# Side-chain recognition between a minibinder and a helix-turn-helix protein

Target sequence: MEIKDIIKQKRIEHGYTMKELAQMVGVSEATVSRWESGNLATMKHTKIMLLSNALGISPAALFDSAPEPPVQALKLTAQEKSMIKKYRQLNADGKLVIDNQIDFMLYKQEQSAEKEEQSLR

Starting binder sequence: SSSSLSEELRQALRLATAMLSSFMPIVAEQAAAEEADDGGDGAAEEIGRILMRIHVRLWAQRERAERRVREAEAA

Predicted structure:
Amino acid sequence: MEIKDIIKQKRIEHGYTMKELAQMVGVSEATVSRWESGNLATMKHTKIMLLSNALGISPAALFDSAPEPPVQALKLTAQEKSMIKKYRQLNADGKLVIDNQIDFMLYKQEQSAEKEEQSLR
Amino acid sequence: SSSSLSEELRQALRLATAMLSSFMPIVAEQAAAEEADDGGDGAAEEIGRILMRIHVRLWAQRERAERRVREAEAA
């Protein structure tokens, strides 16, 4: 099933008009119409996340790919080796928490870098 | 007892739901910032990718918690 069909089917299942869905996501009704017609190439990640939340489906269902990890032979520091040993001992729930915390710290770092660039203006 | 286990599973579901609820305003704020910015946004693209990874994991966590509660209460 194509992504455009998932969007339309879920919108109708929820009883949302295109206008209502557009308001929930913060886009125009025309943008929702384009998405349901299959014009999806420029949909930003934040819009995918808001749309999937509004439709009550996983964002992965609208994004179509798990991130492909780069496969690299990396030389690890002693600190990195210690961290990996600890990570491997965690259960699935513990790994999830650590993965999310790492990504939140990266988000904060990237947000701070963006703010510094704006301040230099 | 099954009552105690069900309560633990319901609490895990409440936590997973709260984490998603706390996360979505961050996404909405970033989306609004992206709409206001008409310049280049390599940082915005990277922020979006990071938030997407978090969202996918939080959603999967809540789905698993929902399933566990449903299965325990059906037993």
């Amino acid at each position: 099933m194509e992504i455009k069909d998932i969007i339309k089917q879920k919108r109708i299942e929820h009883g949302y008009t295109m206008k209502e869905l557009a308001q929930m996501v913060g886009v125009s009704e025309a943008t929702v119409s384009r998405w349901e017609s299959g014009n999806l190439a420029t949909m930003k990640h934040t819009k995918i996340m808001l749309l999937s939340n509004a439709l009550g489906i996983s964002p992965a269902a609208l994004f179509d790919s798990a991130p492909e990890p780069p496969v690299q032979a990396l030389k690890l520091t002693a600190q990195e080796k210690s961290m990996i040993k600890k990570y491997r001992q965690l259960n699935a729930d513990g790994k999830l928490v650590i993965d999310n915390q790492i990504d939140f710290m990266l988000y904060k770092q990237e947000q701070s870098a963006e703010k510094e660039e704006q301040s230099l203006r | 007892s099954s009552s105690s286990l069900s309560e633990e599973l319901r609490q895990a579901l409440r936590l997973a739901t709260a984490m998603l609820s706390s996360f979505m305003p961050i996404v909405a704020e970033q989306a609004a910032a992206e709409e206001a910015d008409d310049g280049g946004d390599g940082a915005a693209e990277e922020i979006g990718r990071i938030l997407m990874r978090i969202h996918v994991r939080l959603w999967a966590q809540r789905e698993r918690a929902e399933r566990r509660v449903r299965e325990a209460e059906a037993a």

The target was a helix-turn-helix domain-containing protein from Phascolarctobacterium. Two helices of the 75-residue binder lay against it, the first near target Thr46 to Asn53, the second spanning His45 to Phe63 and Leu96 to Glu114. All structures and binding outcomes here were computed, not measured. Each mutant was compared with the parent sequence, the best design up to that point.

## The middle of the second helix

The binder with G48V+L51F+R57N was predicted to underperform the parent sequence by a wide margin. Binder Leu51 had rested on target Met49 and Tyr107, while Arg57 reached Leu96, Asp99, Asn100 and Asp103. Asparagine lacks arginine's reach and charge, and the two larger side chains may have crowded the interface, but no reliable pose emerged to test either idea.

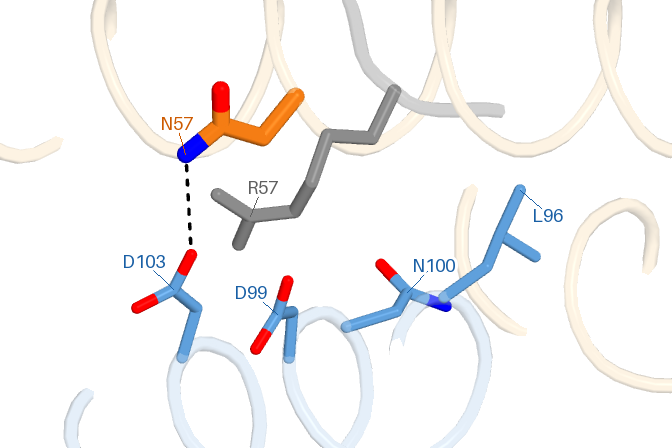
R57N with target Leu96, Asp99, Asn100 and Asp103; in close-ups the old side chain is gray, the new one orange and the target blue. Each close-up shows one of several predicted models, with close polar atoms joined by dashes; the text goes by what most predictions agree on, which may be fewer bonds.

With L51E+M52V+R57K, the modelled binder appeared to hold the target less tightly. Binder Glu51 gained a hydrogen bond to target Tyr107 but placed a charge beside Met49. Val52 fell short of target Ile48 and Pro59, and Lys57 kept the Asp103 salt bridge while losing Leu96 and Asp99. Shorter reach plausibly contributed.

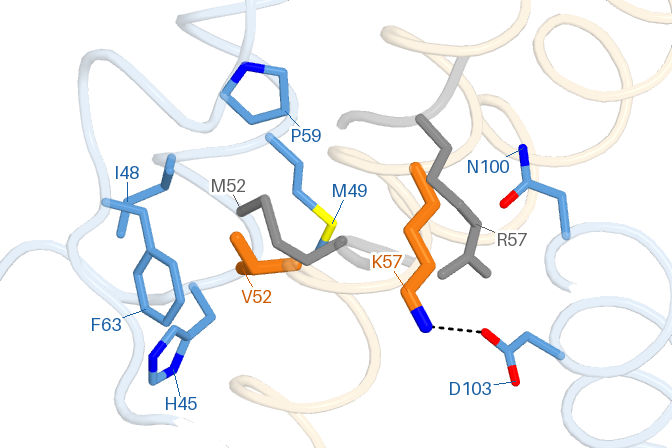
M52V and R57K with target His45, Ile48, Met49, Pro59, Phe63, Asn100 and Asp103.

Predicted binding after E46D+L51E+L58M was far weaker, with no dependable pose. Binder Glu46 had lain against target Glu110, and Leu58 had grazed Asn100. A carboxylate in place of the hydrophobic Leu51 was again a suspect, though never tested alone.

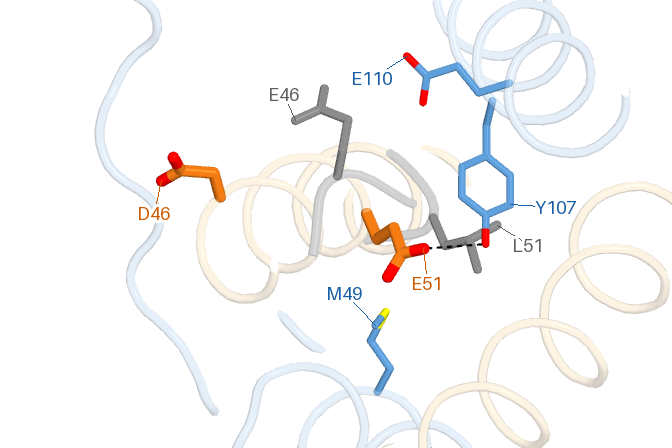
L51E and E46D with target Met49, Tyr107 and Glu110.

## Around Thr46 and Asp103

F23L+E34V+I50T was predicted to be about indistinguishable from the parent sequence, which was retained. On the binder's first helix, position 23 lost a marginal contact, and Val34 traded a hydrogen bond to target Thr46 for packing on Lys44. Thr50 gave up isoleucine's contacts with target Asp103, Leu106 and Tyr107. These interactions were apparently dispensable, or offset by new ones from binder Glu45 to target Lys44 and His45.

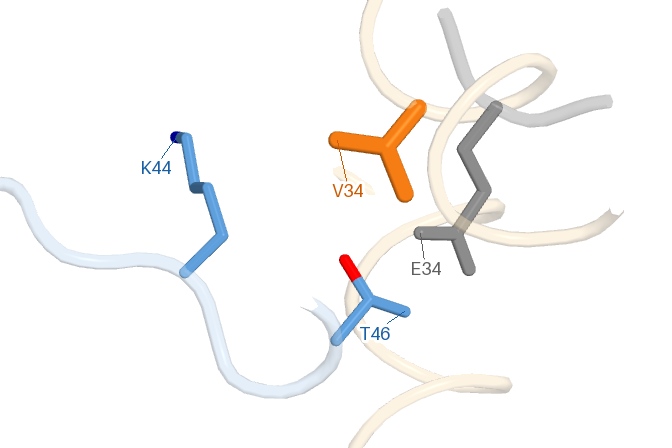
E34V with target Lys44 and Thr46.

The A31F+E34F+R53K variant was a far weaker binder in the prediction and found no convincing pose. Binder Ala31 had skimmed target Thr46, Lys47 and Leu50, perhaps leaving too little room for a ring. Phe34 could not reproduce the hydrogen bond to Thr46, and lysine may have paired less well than Arg53 with target Asp103.

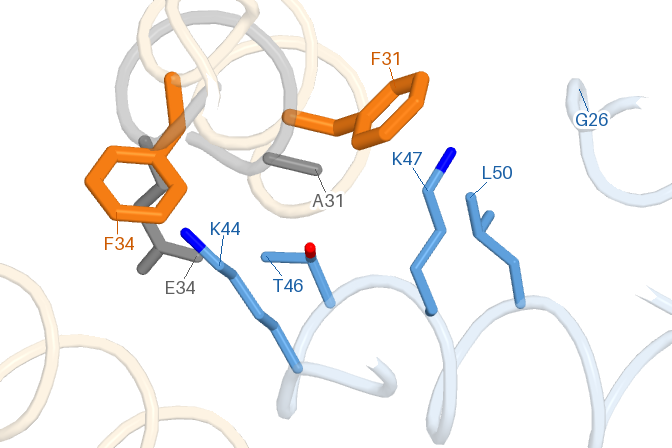
A31F and E34F with target Gly26, Lys44, Thr46, Lys47 and Leu50.

## The edges of the site

The binder with R64Y was predicted to roughly match the parent sequence, and the mutation was not kept. Neither side chain, late in the second helix, touched the target consistently, which probably explained the indifference.

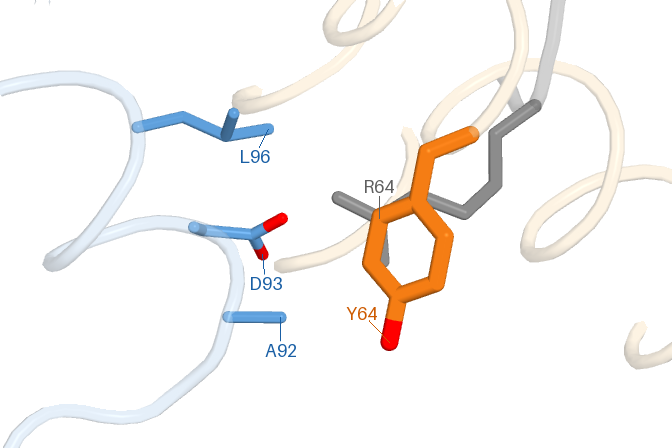
R64Y with target Ala92, Asp93 and Leu96.

With L20Y+A44S+E46R, the binder appeared in the model to bind more tightly, and it became the parent sequence. Where Leu20 had made no lasting contact, Tyr20 packed against and hydrogen-bonded to target Asn53. Binder Arg46 turned an acid-against-acid contact with target Glu110 into a salt bridge, while Ser44 only brushed Glu114. Either new polar interaction could have supplied the gain.

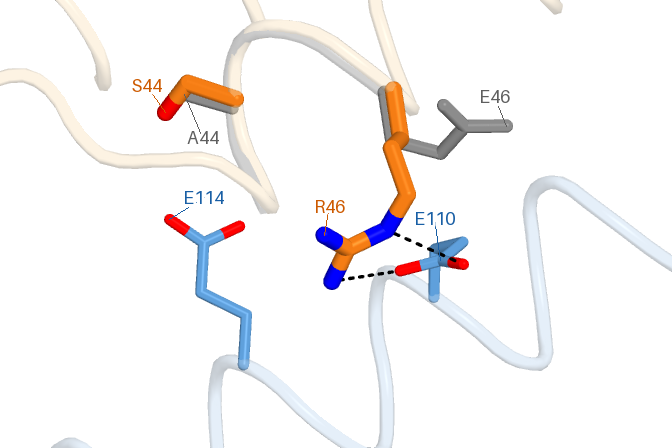
E46R and A44S with target Glu110 and Glu114.

Computed binding after R46H+M52V+W59Y was weaker. Binder His46 still touched target Glu110 but lacked the salt bridge, and Val52 lost Ile48, Pro59 and Phe63. Tyr59 preserved tryptophan's packing on target Ile57 to Pro59 and added a hydrogen bond to the Gly56 backbone, evidently too little to compensate.

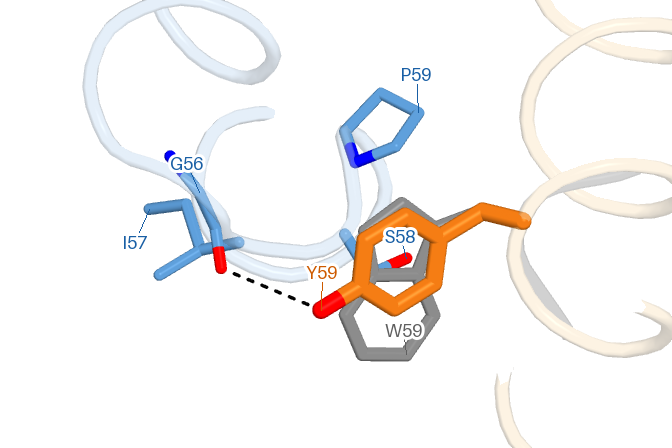
W59Y with target Gly56, Ile57, Ser58 and Pro59.

## The target's two helical surfaces

E34M+R53G+I54N was predicted to bind far more loosely than the parent sequence. Binder Met34 lost the hydrogen bond to target Thr46, Gly53 the salt bridge to Asp103, and Asn54 the packing on Phe104. Since a mutant lacking Glu34 had been tolerated, the second-helix mutations were likelier causes, especially as glycine also destabilizes helices.

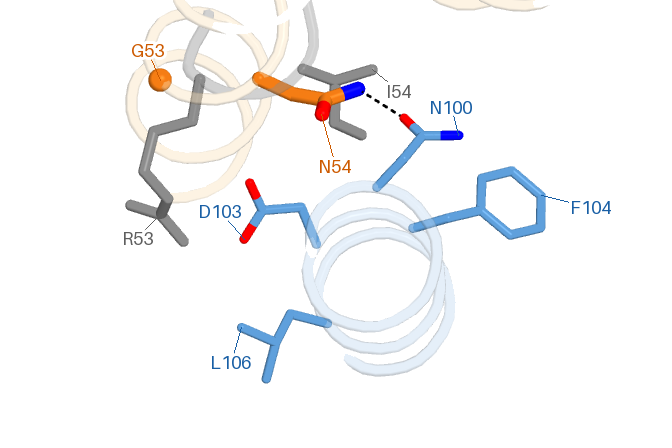
I54N and R53G with target Asn100, Asp103, Phe104 and Leu106.

The M24L+E34A+Q61N variant was computed to be a weaker binder. Binder Leu24 kept target Asn53 but no longer reached Leu50, Ala34 let go of Thr46, and Asn61 still met Leu96. Binder Tyr20 and Val27 also lost packing, suggesting a less snug first helix.

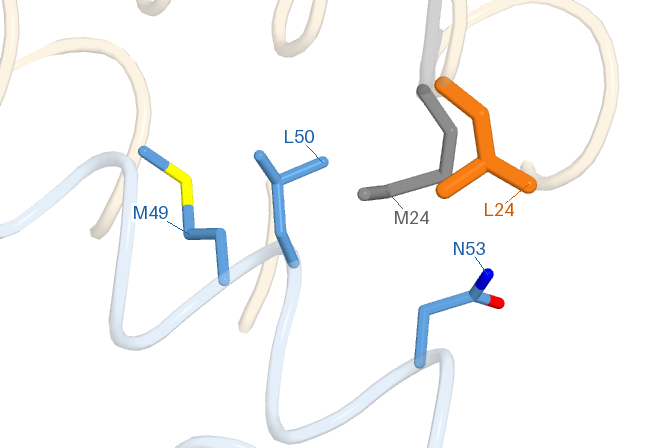
M24L with target Met49, Leu50 and Asn53.

The binder with E45M+I47A+L51M underperformed the parent sequence in the prediction. Binder Met45 lost a faint contact with target His45, and Met51 retained leucine's partners. Ala47 kept target Tyr107 but lost Glu110, so thinner packing there was a plausible cause.

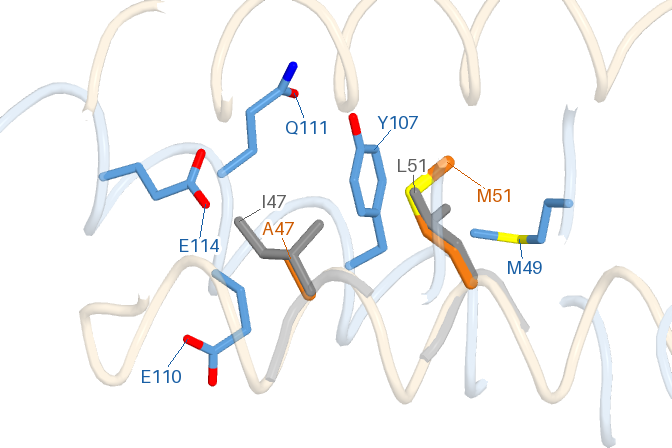
I47A and L51M with target Met49, Tyr107, Glu110, Gln111 and Glu114.

With A31K+E45K+L58Y, the modelled binder appeared to bind far less tightly and had no trustworthy pose. All three replaced residues had made only glancing contacts. The new lysines may have been repelled near target Lys47 and Lys44, or bulk at binder positions 31 and 58 may not have fitted.

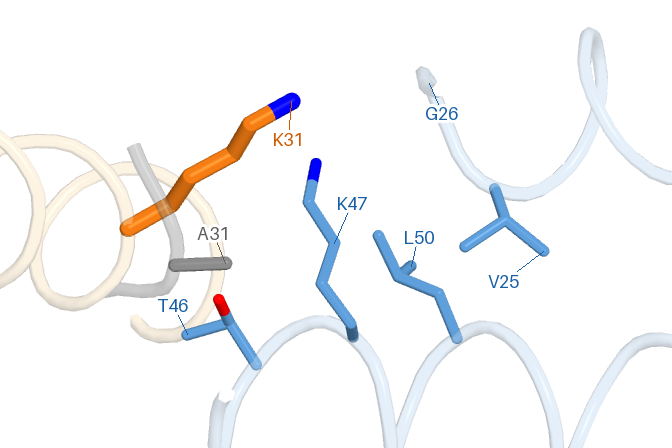
A31K with target Val25, Gly26, Thr46, Lys47 and Leu50.

## From Met49 to Phe104

Predicted binding after H55F was stronger, and this mutant became the parent sequence. Binder His55 had rested on target Met49 and Pro59; phenylalanine kept both and added Ser52, although neighboring binder Met52 lost Pro59. As the sole mutation, it earned the credit, probably because a larger, nonpolar ring suited this hydrophobic patch.

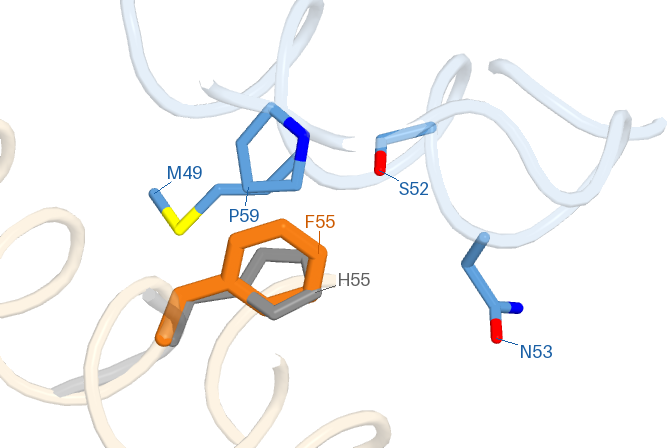
H55F with target Met49, Ser52, Asn53 and Pro59.

E34D+E35Y+I54M was predicted to bind more loosely than the parent sequence. Binder Asp34 preserved the hydrogen bond to target Thr46, and Met54 added Phe104 to its Asp103 contact. Tyr35, however, abandoned the salt bridge to target Lys47, the most evident loss.

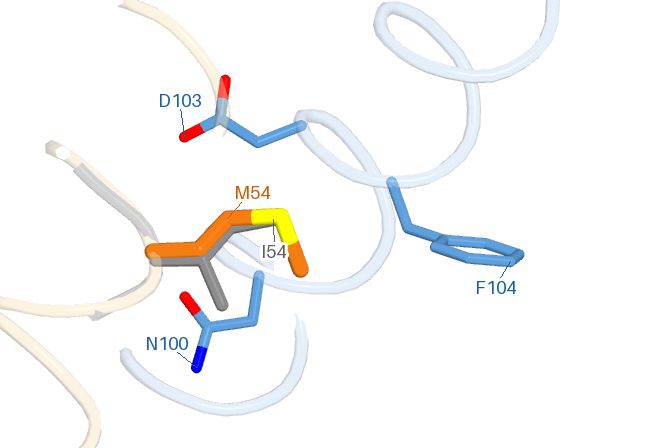
I54M with target Asn100, Asp103 and Phe104.

## Beside Lys47 and His45

The P25Q+E35D+Q61H variant was computed to be a stronger binder and replaced the parent sequence. Binder Asp35 kept the salt bridge to target Lys47, His61 stayed on Leu96, and Gln25, like the proline, made no regular contact. The mutated residues' contacts thus explained little. Removing proline may have regularized the first helix, where Phe23 and Met24 gained packing on target Met49 and Leu50, respectively.

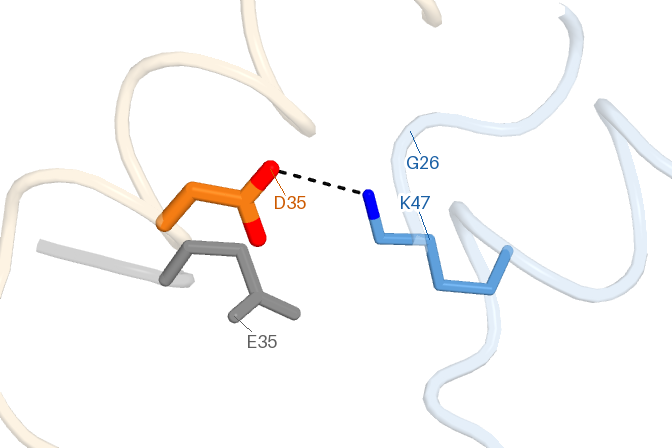
E35D with target Gly26 and Lys47.

The binder with E45D was predicted to about match the parent sequence and was set aside. Where glutamate had grazed target His45, aspartate hydrogen-bonded to its side chain and backbone and packed on Lys44. The cost of stripping water from these polar groups may have cancelled the benefit.

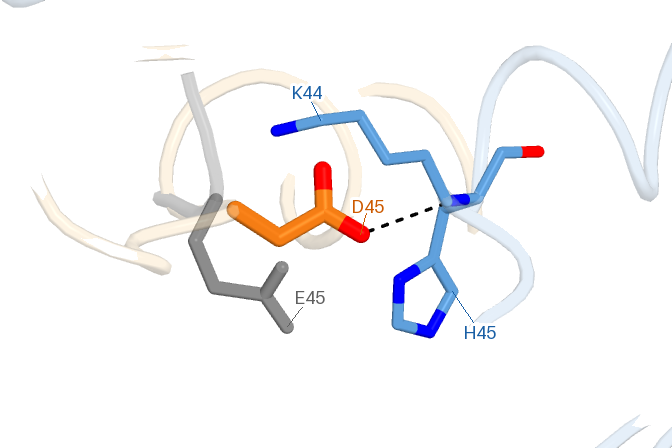
E45D with target Lys44 and His45.

## What the target asked of a binder

The best design carried L20Y+P25Q+E35D+A44S+E46R+H55F+Q61H. It was predicted to bind far better than the starting binder, with a confidently modelled interface.

Final binder sequence: SSSSLSEELRQALRLATAMYSSFMQIVAEQAAAEDADDGGDGASERIGRILMRIFVRLWAHRERAERRVREAEAA

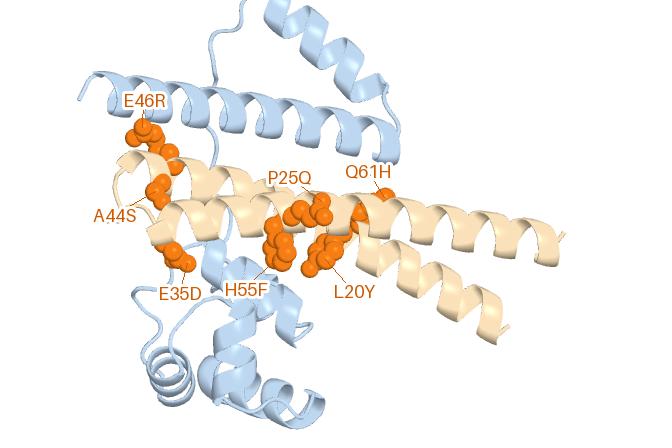
The final complex, with the target pale blue, the binder pale orange and side chains that differ from the start as orange spheres.

The predictions favored a hydrophobic center around target Met49, Leu50, Pro59, Phe63 and Tyr107, covered by binder Met24, Val27, Ile47, Leu51, Met52 and Phe55, with Trp59 against the adjoining loop. Only Phe55 was supported by a single mutation; the other preferences were inferred from contacts and combined mutations.

Around that center they favored matched polar groups: binder arginines at 46, 53 and 57 facing target Glu110, Asp103 and Asp99, an acid at 35 facing Lys47, Tyr20 against Asn53, and a first helix without Pro25.

Designs fared worse in the predictions when they included bulk at binder position 31, a charge at 51, shorter side chains at 47, 52 or 57, or the loss of these salt bridges. Tyrosine at 64 and added hydrogen bonds from 45 brought no predicted gain.